The target is a small viral protein that inhibits bacterial RNA polymerase. The site is an acidic, mostly helical surface with a tryptophan in its middle.

Target sequence: MSNVNTGSLSVDNKKFWATVESSEHSFEVPIYAETLDEALELAEWQYVPAGFEVTRVRPCVAPK

Starting nanobody (VHH): QVQLVESGGGVVQPGRSLRLSCAASGFTISSDSMGWYRQAPGKQRELVASILSRGGSINYADSVKGRFTISRDNSKNTMYLQMNSLKPEDTAVYYCAKSVRIGGRARFYWGQGTQVTVSS

Computed backbone of the complex, before any changes:
């Protein structure tokens, strides 16, 4: 019998990298979401009102 | 013309509830991402809750999860924010917002804001 501590299984968000840019800055931030479209909108809602642009969102590919 | 008009703000004691409304005109709310931001004096505007355009995916800031509920009534073209268990740190001007995608970029539209004050 495995030691099942809680059996607390939840839907895990996936990690994405969003590229956030302004005229002076370009950087990536981690976004946790279930889908690419959700990650894009989350990044936009977080950074676009602050004066940035979200230019790319990509899944974080796990090693292997 | 796109218009967003917030209402329902007020002064309440800690632990009480308020329901904010965002009446929309000039567009159909079911087709666009919408949400609520808040801005306290001296602080940056922060995202509180959103409904994404595809499938109505709903997201909350960690500070309000379990206490606030965003919803919309498409027949009234109105979005709501139910705010339960209010705390002094929830004091802010609350803004309704929408976004649309134009040329692969999000463009944001804002209401004028409604004040929420939570104090003893």
């Amino acid at each position: 019998m495995s030691n099942v501590n809680t059996g607390s299984l939840s839907v895990d968000n996936k990690k994405f990298w969003a590229t956030v840019e302004s005229s002076e800055h370009s950087f990536e931030v981690p976004i946790y979401a279930e889908t690419l479209d959700e990650a894009l909108e989350l990044a936009e809602w977080q950074y676009v009102p602050a004066g940035f642009e979200v230019t790319r969102v990509r899944p974080c590919v796990a090693p292997k | 013309q796109v218009q967003l008009v917030e209402s329902g703000g007020g002064v309440v004691q800690p632990g009480r509830s308020l329901r904010l409304s965002c009446a929309a005109s000039g567009f159909t709310i079911s087709s666009d991402s919408m949400g609520w931001y808040r801005q306290a004096p001296g602080k940056q505007r922060e995202l509180v809750a959103s409904i994404l355009s595809r499938g109505g995916s709903i997201n909350y800031a960690d500070s309000v999860k379990g206490r606030f509920t965003i919803s919309r009534d498409n027949s009234k073209n109105t979005m709501y924010l139910q705010m339960n268990s209010l705390k002094p740190e929830d004091t802010a001007v609350y803004y309704c917002a929408k976004s649309v995608r134009i040329g692969g970029r999000a463009r944001f539209y804002w209401g004028q804001g409604t004040q929420v004050t939570v104090s003893s």

Numbering is sequential along each chain, with no antibody scheme. Every structure here is a model, and every effect on binding is judged computationally from the predicted interface, not measured.

At the start, the target's W45 is surrounded by nanobody residues S33, Y37, L47, S50, A97, S99 and F108. Further out, the nanobody's R54, R101 and R105 pair with the target's D37, E44 and E53, respectively. Each candidate mutates the parent, meaning the best nanobody so far.

## Candidate 1

L52->F/S99->R/R107->D is predicted to be damaging. In the parent, L52 in CDR2 rests against the target's E41, S99 in CDR3 touches and hydrogen-bonds to the target's W45, and R107 has no consistent partner. The larger side chains may crowd the helix, but the candidate cannot be placed reliably, so that is a guess. The starting design remains the parent.

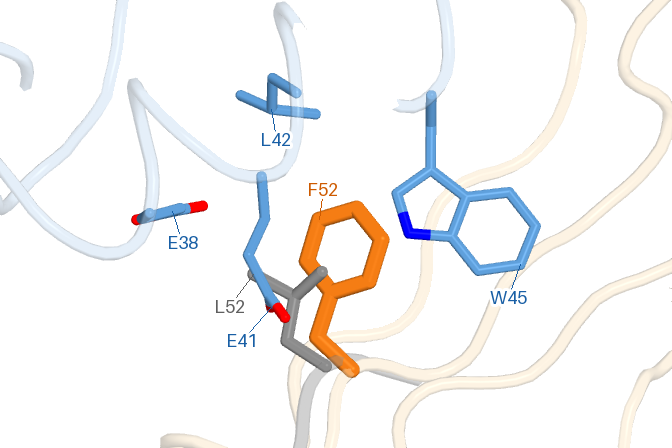
L52->F beside target E38, E41, L42 and W45, with the old side chain gray, the new one orange and the target's residues blue. These views use one predicted model apiece and draw its polar contacts as dashes; the text counts only contacts that most of the models share.

## Candidate 2

G35->I/L52->I/R105->N/F108->I is predicted to be severely damaging. It removes the CDR3 ring at 108 that covers target E44, W45, V48 and P49, and the charge that pairs with target E53. It also adds bulk in CDR1, where G35 grazes target W45, and reshapes L52. No dependable binding mode emerges to show which change matters.

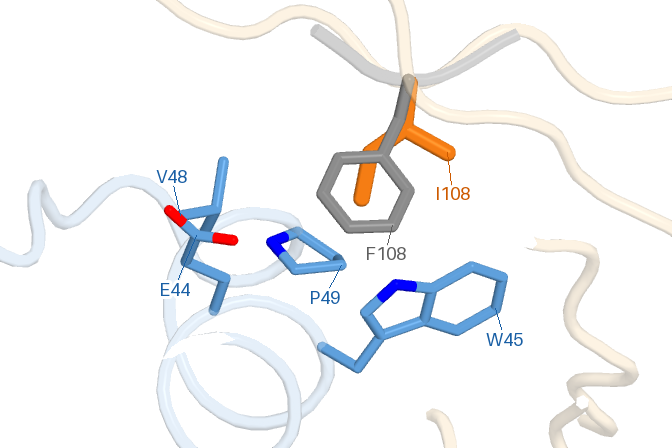
F108->I, overlaid on the parent's pose, with target E44, W45, V48 and P49.

## Candidate 3

The prediction for N59->K/A106->Y/F108->V is that it is damaging. The parent's N59, in CDR2, lies against target L42, and A106, in CDR3, against target E44. A ring added at 106 apparently does not make up for the one removed at 108, although the new contacts are too uncertain to read.

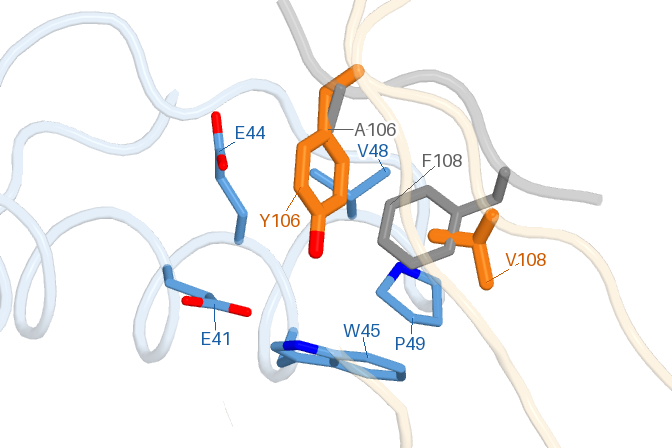
A106->Y and F108->V near target E41, E44, W45, V48 and P49.

## Candidate 4

K98->A/F108->K comes out as strongly damaging in the prediction, with no trustworthy placement. The parent's K98 only brushes target W45, so suspicion falls on 108. Lysine might seem suited to an acidic target, but this position faces the largely nonpolar patch of W45, V48 and P49, where burying a charge should be costly.

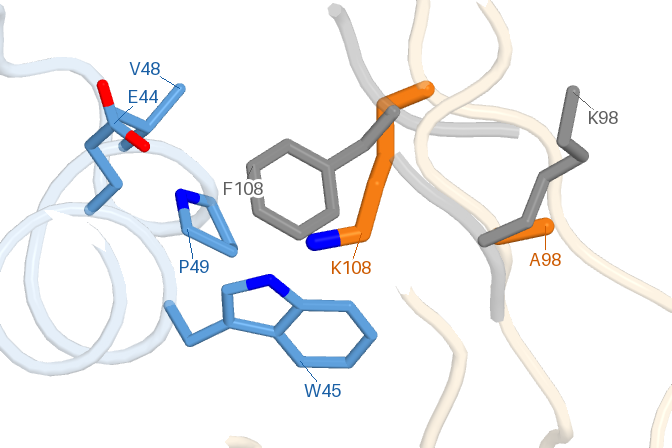
F108->K and K98->A, overlaid on the parent's pose, with target E44, W45, V48 and P49.

## Candidate 5

G35->F/S99->M/R101->H/F108->L is predicted to be very damaging. The candidate gives up the serine hydroxyl that bonds to target W45 and the arginine that pairs with target E44, while rearranging the bulk around the tryptophan. Its geometry is unresolved, but simply offering W45 more hydrophobic neighbours seems insufficient.

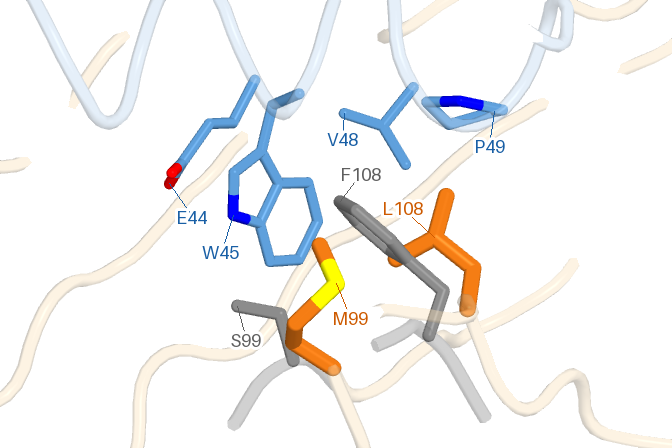
F108->L and S99->M, overlaid on the parent's pose, with target E44, W45, V48 and P49.

## Candidate 6

The CDR3 mutations R101->N/G104->H/A106->F are predicted to be damaging. In the parent, R101 and A106 both meet target E44, while G104 makes no lasting contact. Asparagine cannot keep the salt bridge, and phenylalanine may be too large for the alanine's place, though there is no reliable complex to check this against.

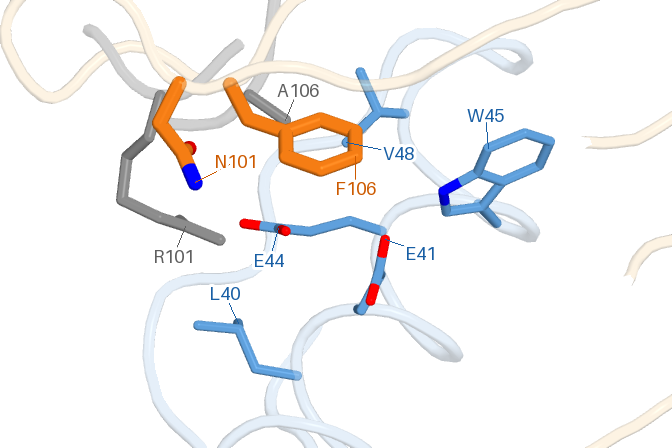
A106->F and R101->N near target L40, E41, E44, W45 and V48.

## Candidate 7

S33->A/S53->K/R54->S/K98->T is predicted to be advantageous, and it becomes the parent. CDR2 trades the salt bridge from R54 to target D37 for a closer fit: S54 sits against target D37 and E38 and hydrogen-bonds to E41 through both side chain and backbone. The nanobody's K53 also makes a backbone hydrogen bond with E41, which S53 hardly reached.

In CDR1, A33 loses the serine's bond to target E41 but stays against W45, and T98 is as marginal as the lysine was. The small serine at 54 plausibly lets CDR2 settle onto the helix, but the gain belongs to the mutations as a set.

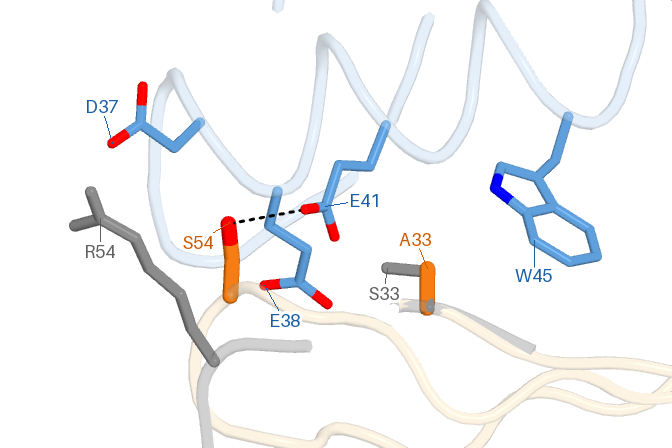
R54->S and S33->A, with the old binder overlaid on the new pose, beside target D37, E38, E41 and W45.

## Candidate 8

S57->K/T98->K/S99->F is also predicted to be advantageous. In CDR2, S57 hydrogen-bonds to target E38, whereas the longer, charged K57 lies along E38 and forms salt bridges with both it and E34. F99 exchanges the serine's hydrogen bond to target W45 for broad packing across E41, E44 and W45. The restored K98 has no regular partner.

Nearby, L52 gains contact with target W45 as A33 and A97 draw back from it, and S54 gains a hydrogen bond to target D37. Charge pairing and fuller packing could both contribute. This candidate is the new parent.

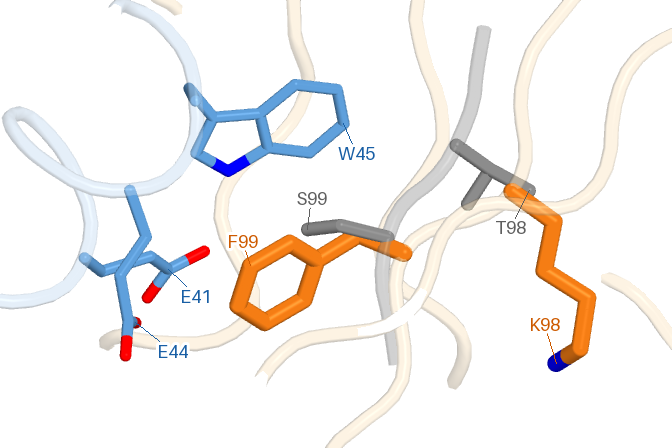
S99->F and T98->K with target E41, E44 and W45.

## Candidate 9

A33->S/K53->S/S54->R/F99->R is predicted to be highly damaging. Much of it looks attractive: R99 forms salt bridges with target E41 and E44, and the serines at 33 and 53 add hydrogen bonds to E41. But R54 only skims E41, losing the serine's network, and the ring at 99 is gone. The new polar contacts probably cannot repay those losses and the cost of stripping water from arginine.

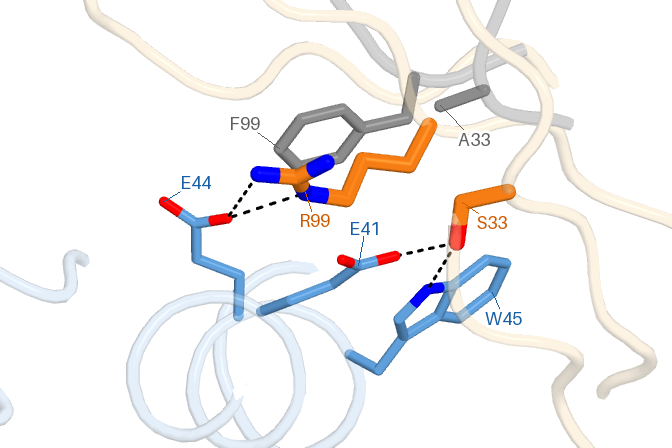
F99->R and A33->S with target E41, E44 and W45.

## Candidate 10

The CDR2 pair L52->M/S54->K is predicted to be strongly damaging. M52 keeps target E41 and L42 but shifts from W45 to E38. K54 scarcely reaches target D37 and E41, to which serine hydrogen-bonds, and R105 loses its salt bridge to target E53. As with arginine, a long cation at 54 seems a poor fit despite the surrounding acids, though methionine may share the blame.

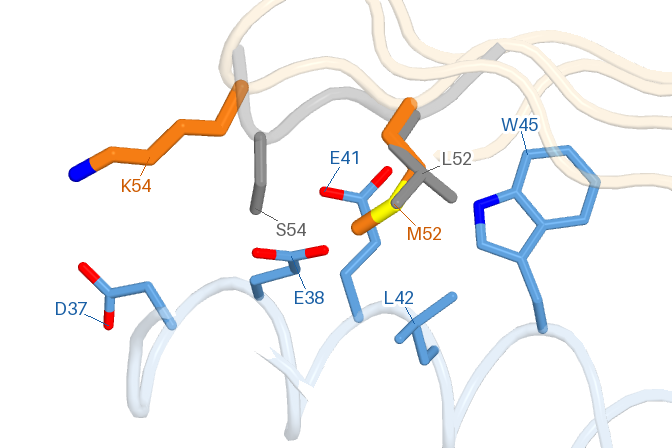
L52->M and S54->K with target D37, E38, E41, L42 and W45.

## Candidate 11

R101->K/A106->P is predicted to be tolerated, leaving the design essentially level with the parent, which is retained. K101 preserves the salt bridge to target E44, and the compact P106 touches target E44 and V48 as alanine does. The links from S54 to target D37 and from R105 to target E53 disappear, suggesting that neither is essential.

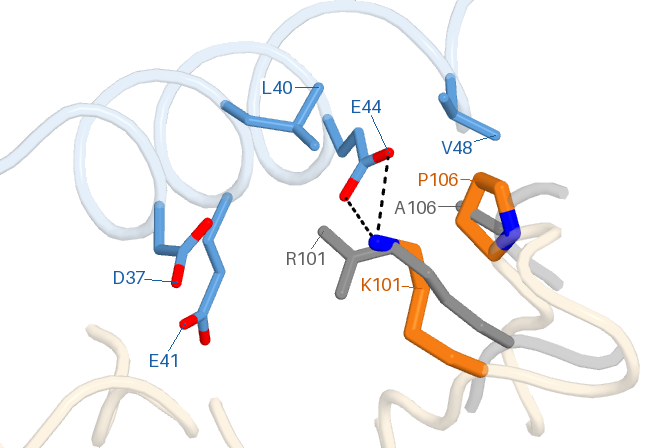
R101->K and A106->P with target D37, L40, E41, E44 and V48.

## Candidate 12

For S54->H/R101->F/R105->H, the predicted effect is severely damaging. A bulky ring replaces the serine tucked against target D37, E38 and E41, and CDR3 loses the arginines that pair with target E44 and E53. Poorer fit and weaker charge complementarity are both plausible, but the model finds no convincing arrangement.

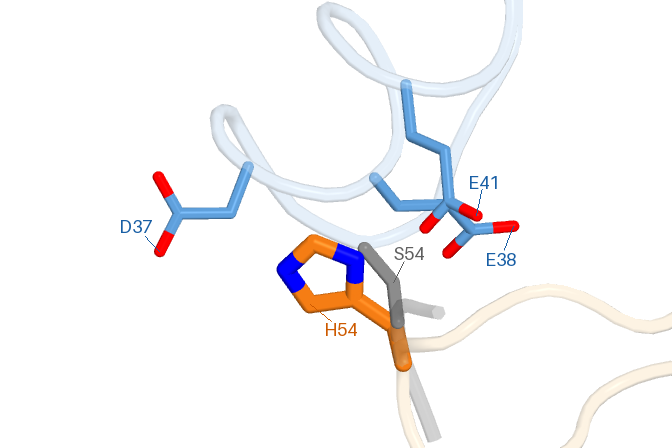
S54->H beside target D37, E38 and E41.

## Candidate 13

A33->N/N59->L/A106->Y is predicted to be very damaging. In the parent, A33 lightly touches target E41 and W45, N59 grazes target L42, and A106 fits against target E44 and V48. Those modest contacts hardly explain so large an effect, and the new ones are uncertain. The alanines may occupy places with little spare room.

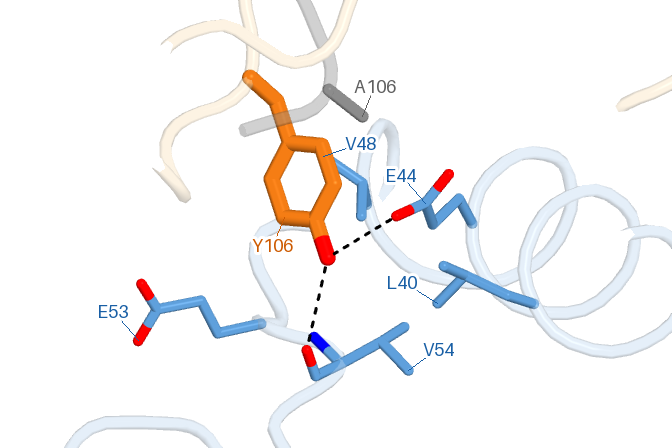
A106->Y near target L40, E44, V48, E53 and V54.

## Candidate 14

A33->V/K57->R/F99->L is computed to be heavily damaging, and it has no secure placement. Each change keeps its chemical class but alters shape. Valine adds branching beside target W45, arginine changes the group offered to target E34 and E38, and leucine lacks the flat face that F99 lays on the helix. Matching charge and hydrophobicity alone appears inadequate.

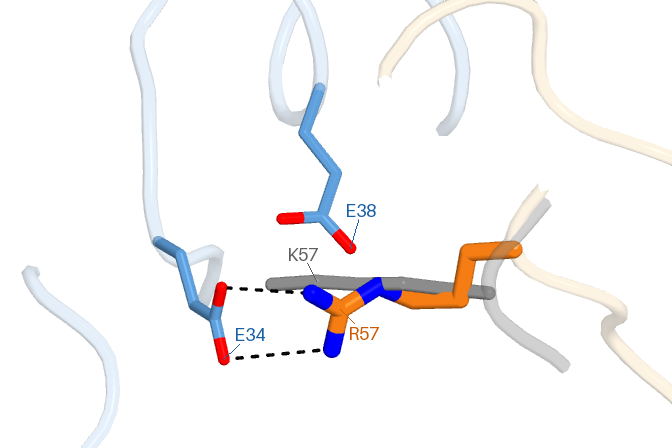
K57->R beside target E34 and E38.

## Candidate 15

S54->V/R101->Y is predicted to be strongly damaging. V54 still fits against target D37, E38 and E41 and keeps the backbone hydrogen bond, but has no hydroxyl for the carboxylates. Y101 touches and hydrogen-bonds to target E44 in place of the salt bridge. Since both sites stay in contact, the loss probably reflects the missing hydroxyl, the missing charge, or both.

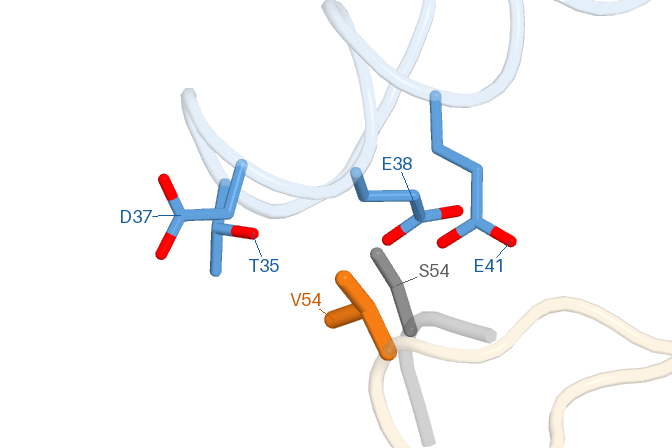
S54->V with target T35, D37, E38 and E41.

## Candidate 16

A severely damaging effect is predicted for S50->G/F99->R/R101->G/F108->W. The parent's S50, F99 and F108 all border target W45, so this alters several walls of its pocket while deleting the salt bridge to target E44. The glycines may also loosen the binder, but without a credible complex the causes cannot be separated.

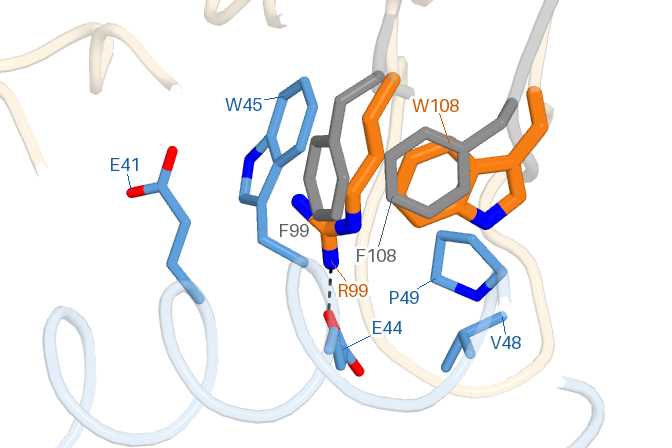
F108->W and F99->R with target E41, E44, W45, V48 and P49.

## Candidate 17

D32->A/G103->L is predicted to be advantageous, and both mutations are carried forward. Neither 32 in CDR1 nor 103 in CDR3 contacts the target consistently, before or after, so their contacts do not explain the gain. Removing an aspartate may ease repulsion from the acidic target, and replacing glycine may restrain CDR3, but both ideas are conjecture.

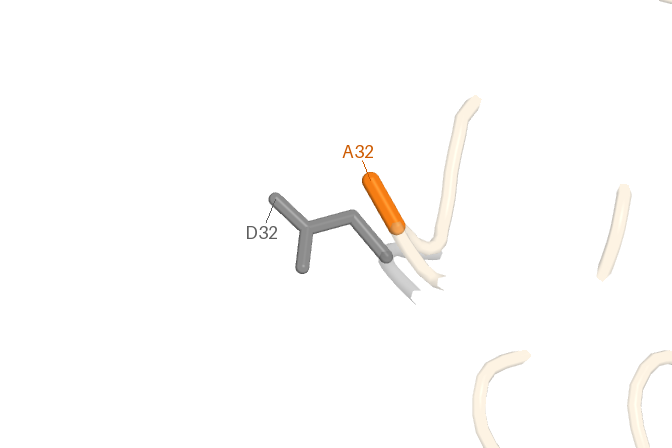
D32->A, with no target residue near enough to be drawn.

## Candidate 18

L52->T/N59->D/R101->S/F108->Y is predicted to be highly damaging, so the parent stands. Threonine shortens the side chain spanning target E41, L42 and W45, aspartate puts a negative charge by target N5 and L42, and serine cannot form the salt bridge to target E44. Tyrosine adds a hydroxyl near target V48 and P49. Any of these could hurt, and the candidate's position is too uncertain to say which.

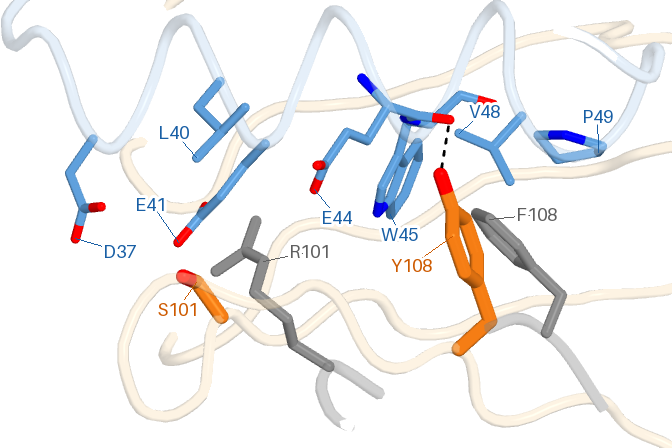
F108->Y and R101->S near target residues including E44, W45, V48 and P49.

## The resulting design and what the target wants

The best design is candidate 17: QVQLVESGGGVVQPGRSLRLSCAASGFTISSAAMGWYRQAPGKQRELVASILKSGGKINYADSVKGRFTISRDNSKNTMYLQMNSLKPEDTAVYYCAKFVRILGRARFYWGQGTQVTVSS

It carries D32->A/S33->A/S53->K/R54->S/S57->K/S99->F/G103->L and is predicted to be far better than the start, with moderate confidence in the modelled interface.

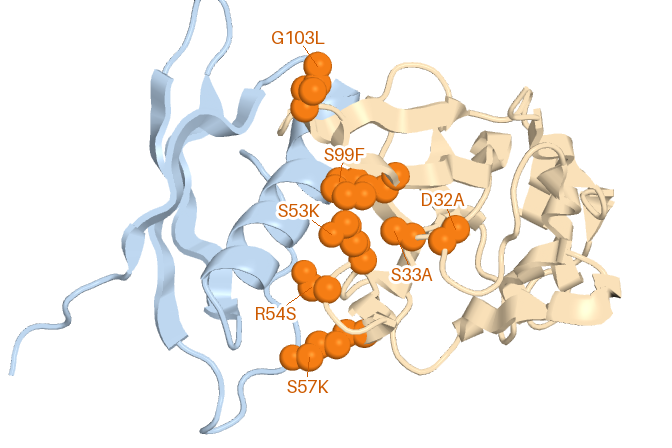
The final complex, with the target pale blue, the binder pale orange and the side chains that differ from the start as orange spheres.

The predictions favor a close-fitting, largely hydrophobic enclosure for the target's W45. The nanobody builds it from F99, F108, L52 and S50, together with framework Y37 and L47, while W110 covers target P49. Phenylalanine is the favored choice at 99 and 108. Every candidate that replaces it at either position fares worse, although always with other mutations present.

Along the acidic helix, the predictions favor polar side chains matched to the available distance. A small hydroxyl suits 54, where CDR2 lies close enough for backbone hydrogen bonds with target E41. Lysine at 57 reaches target E34 and E38, and either arginine or lysine at 101 serves target E44. Compact residues suit 33 and 106.

They disfavor long or nonpolar side chains at 54, charges at 99 or 108, aromatic rings at 106 and loss of the cation at 101. These preferences are inferred from combined mutations, but together they suggest that positive charge helps where it can reach a carboxylate without disturbing the close fit around the target's E41 and W45.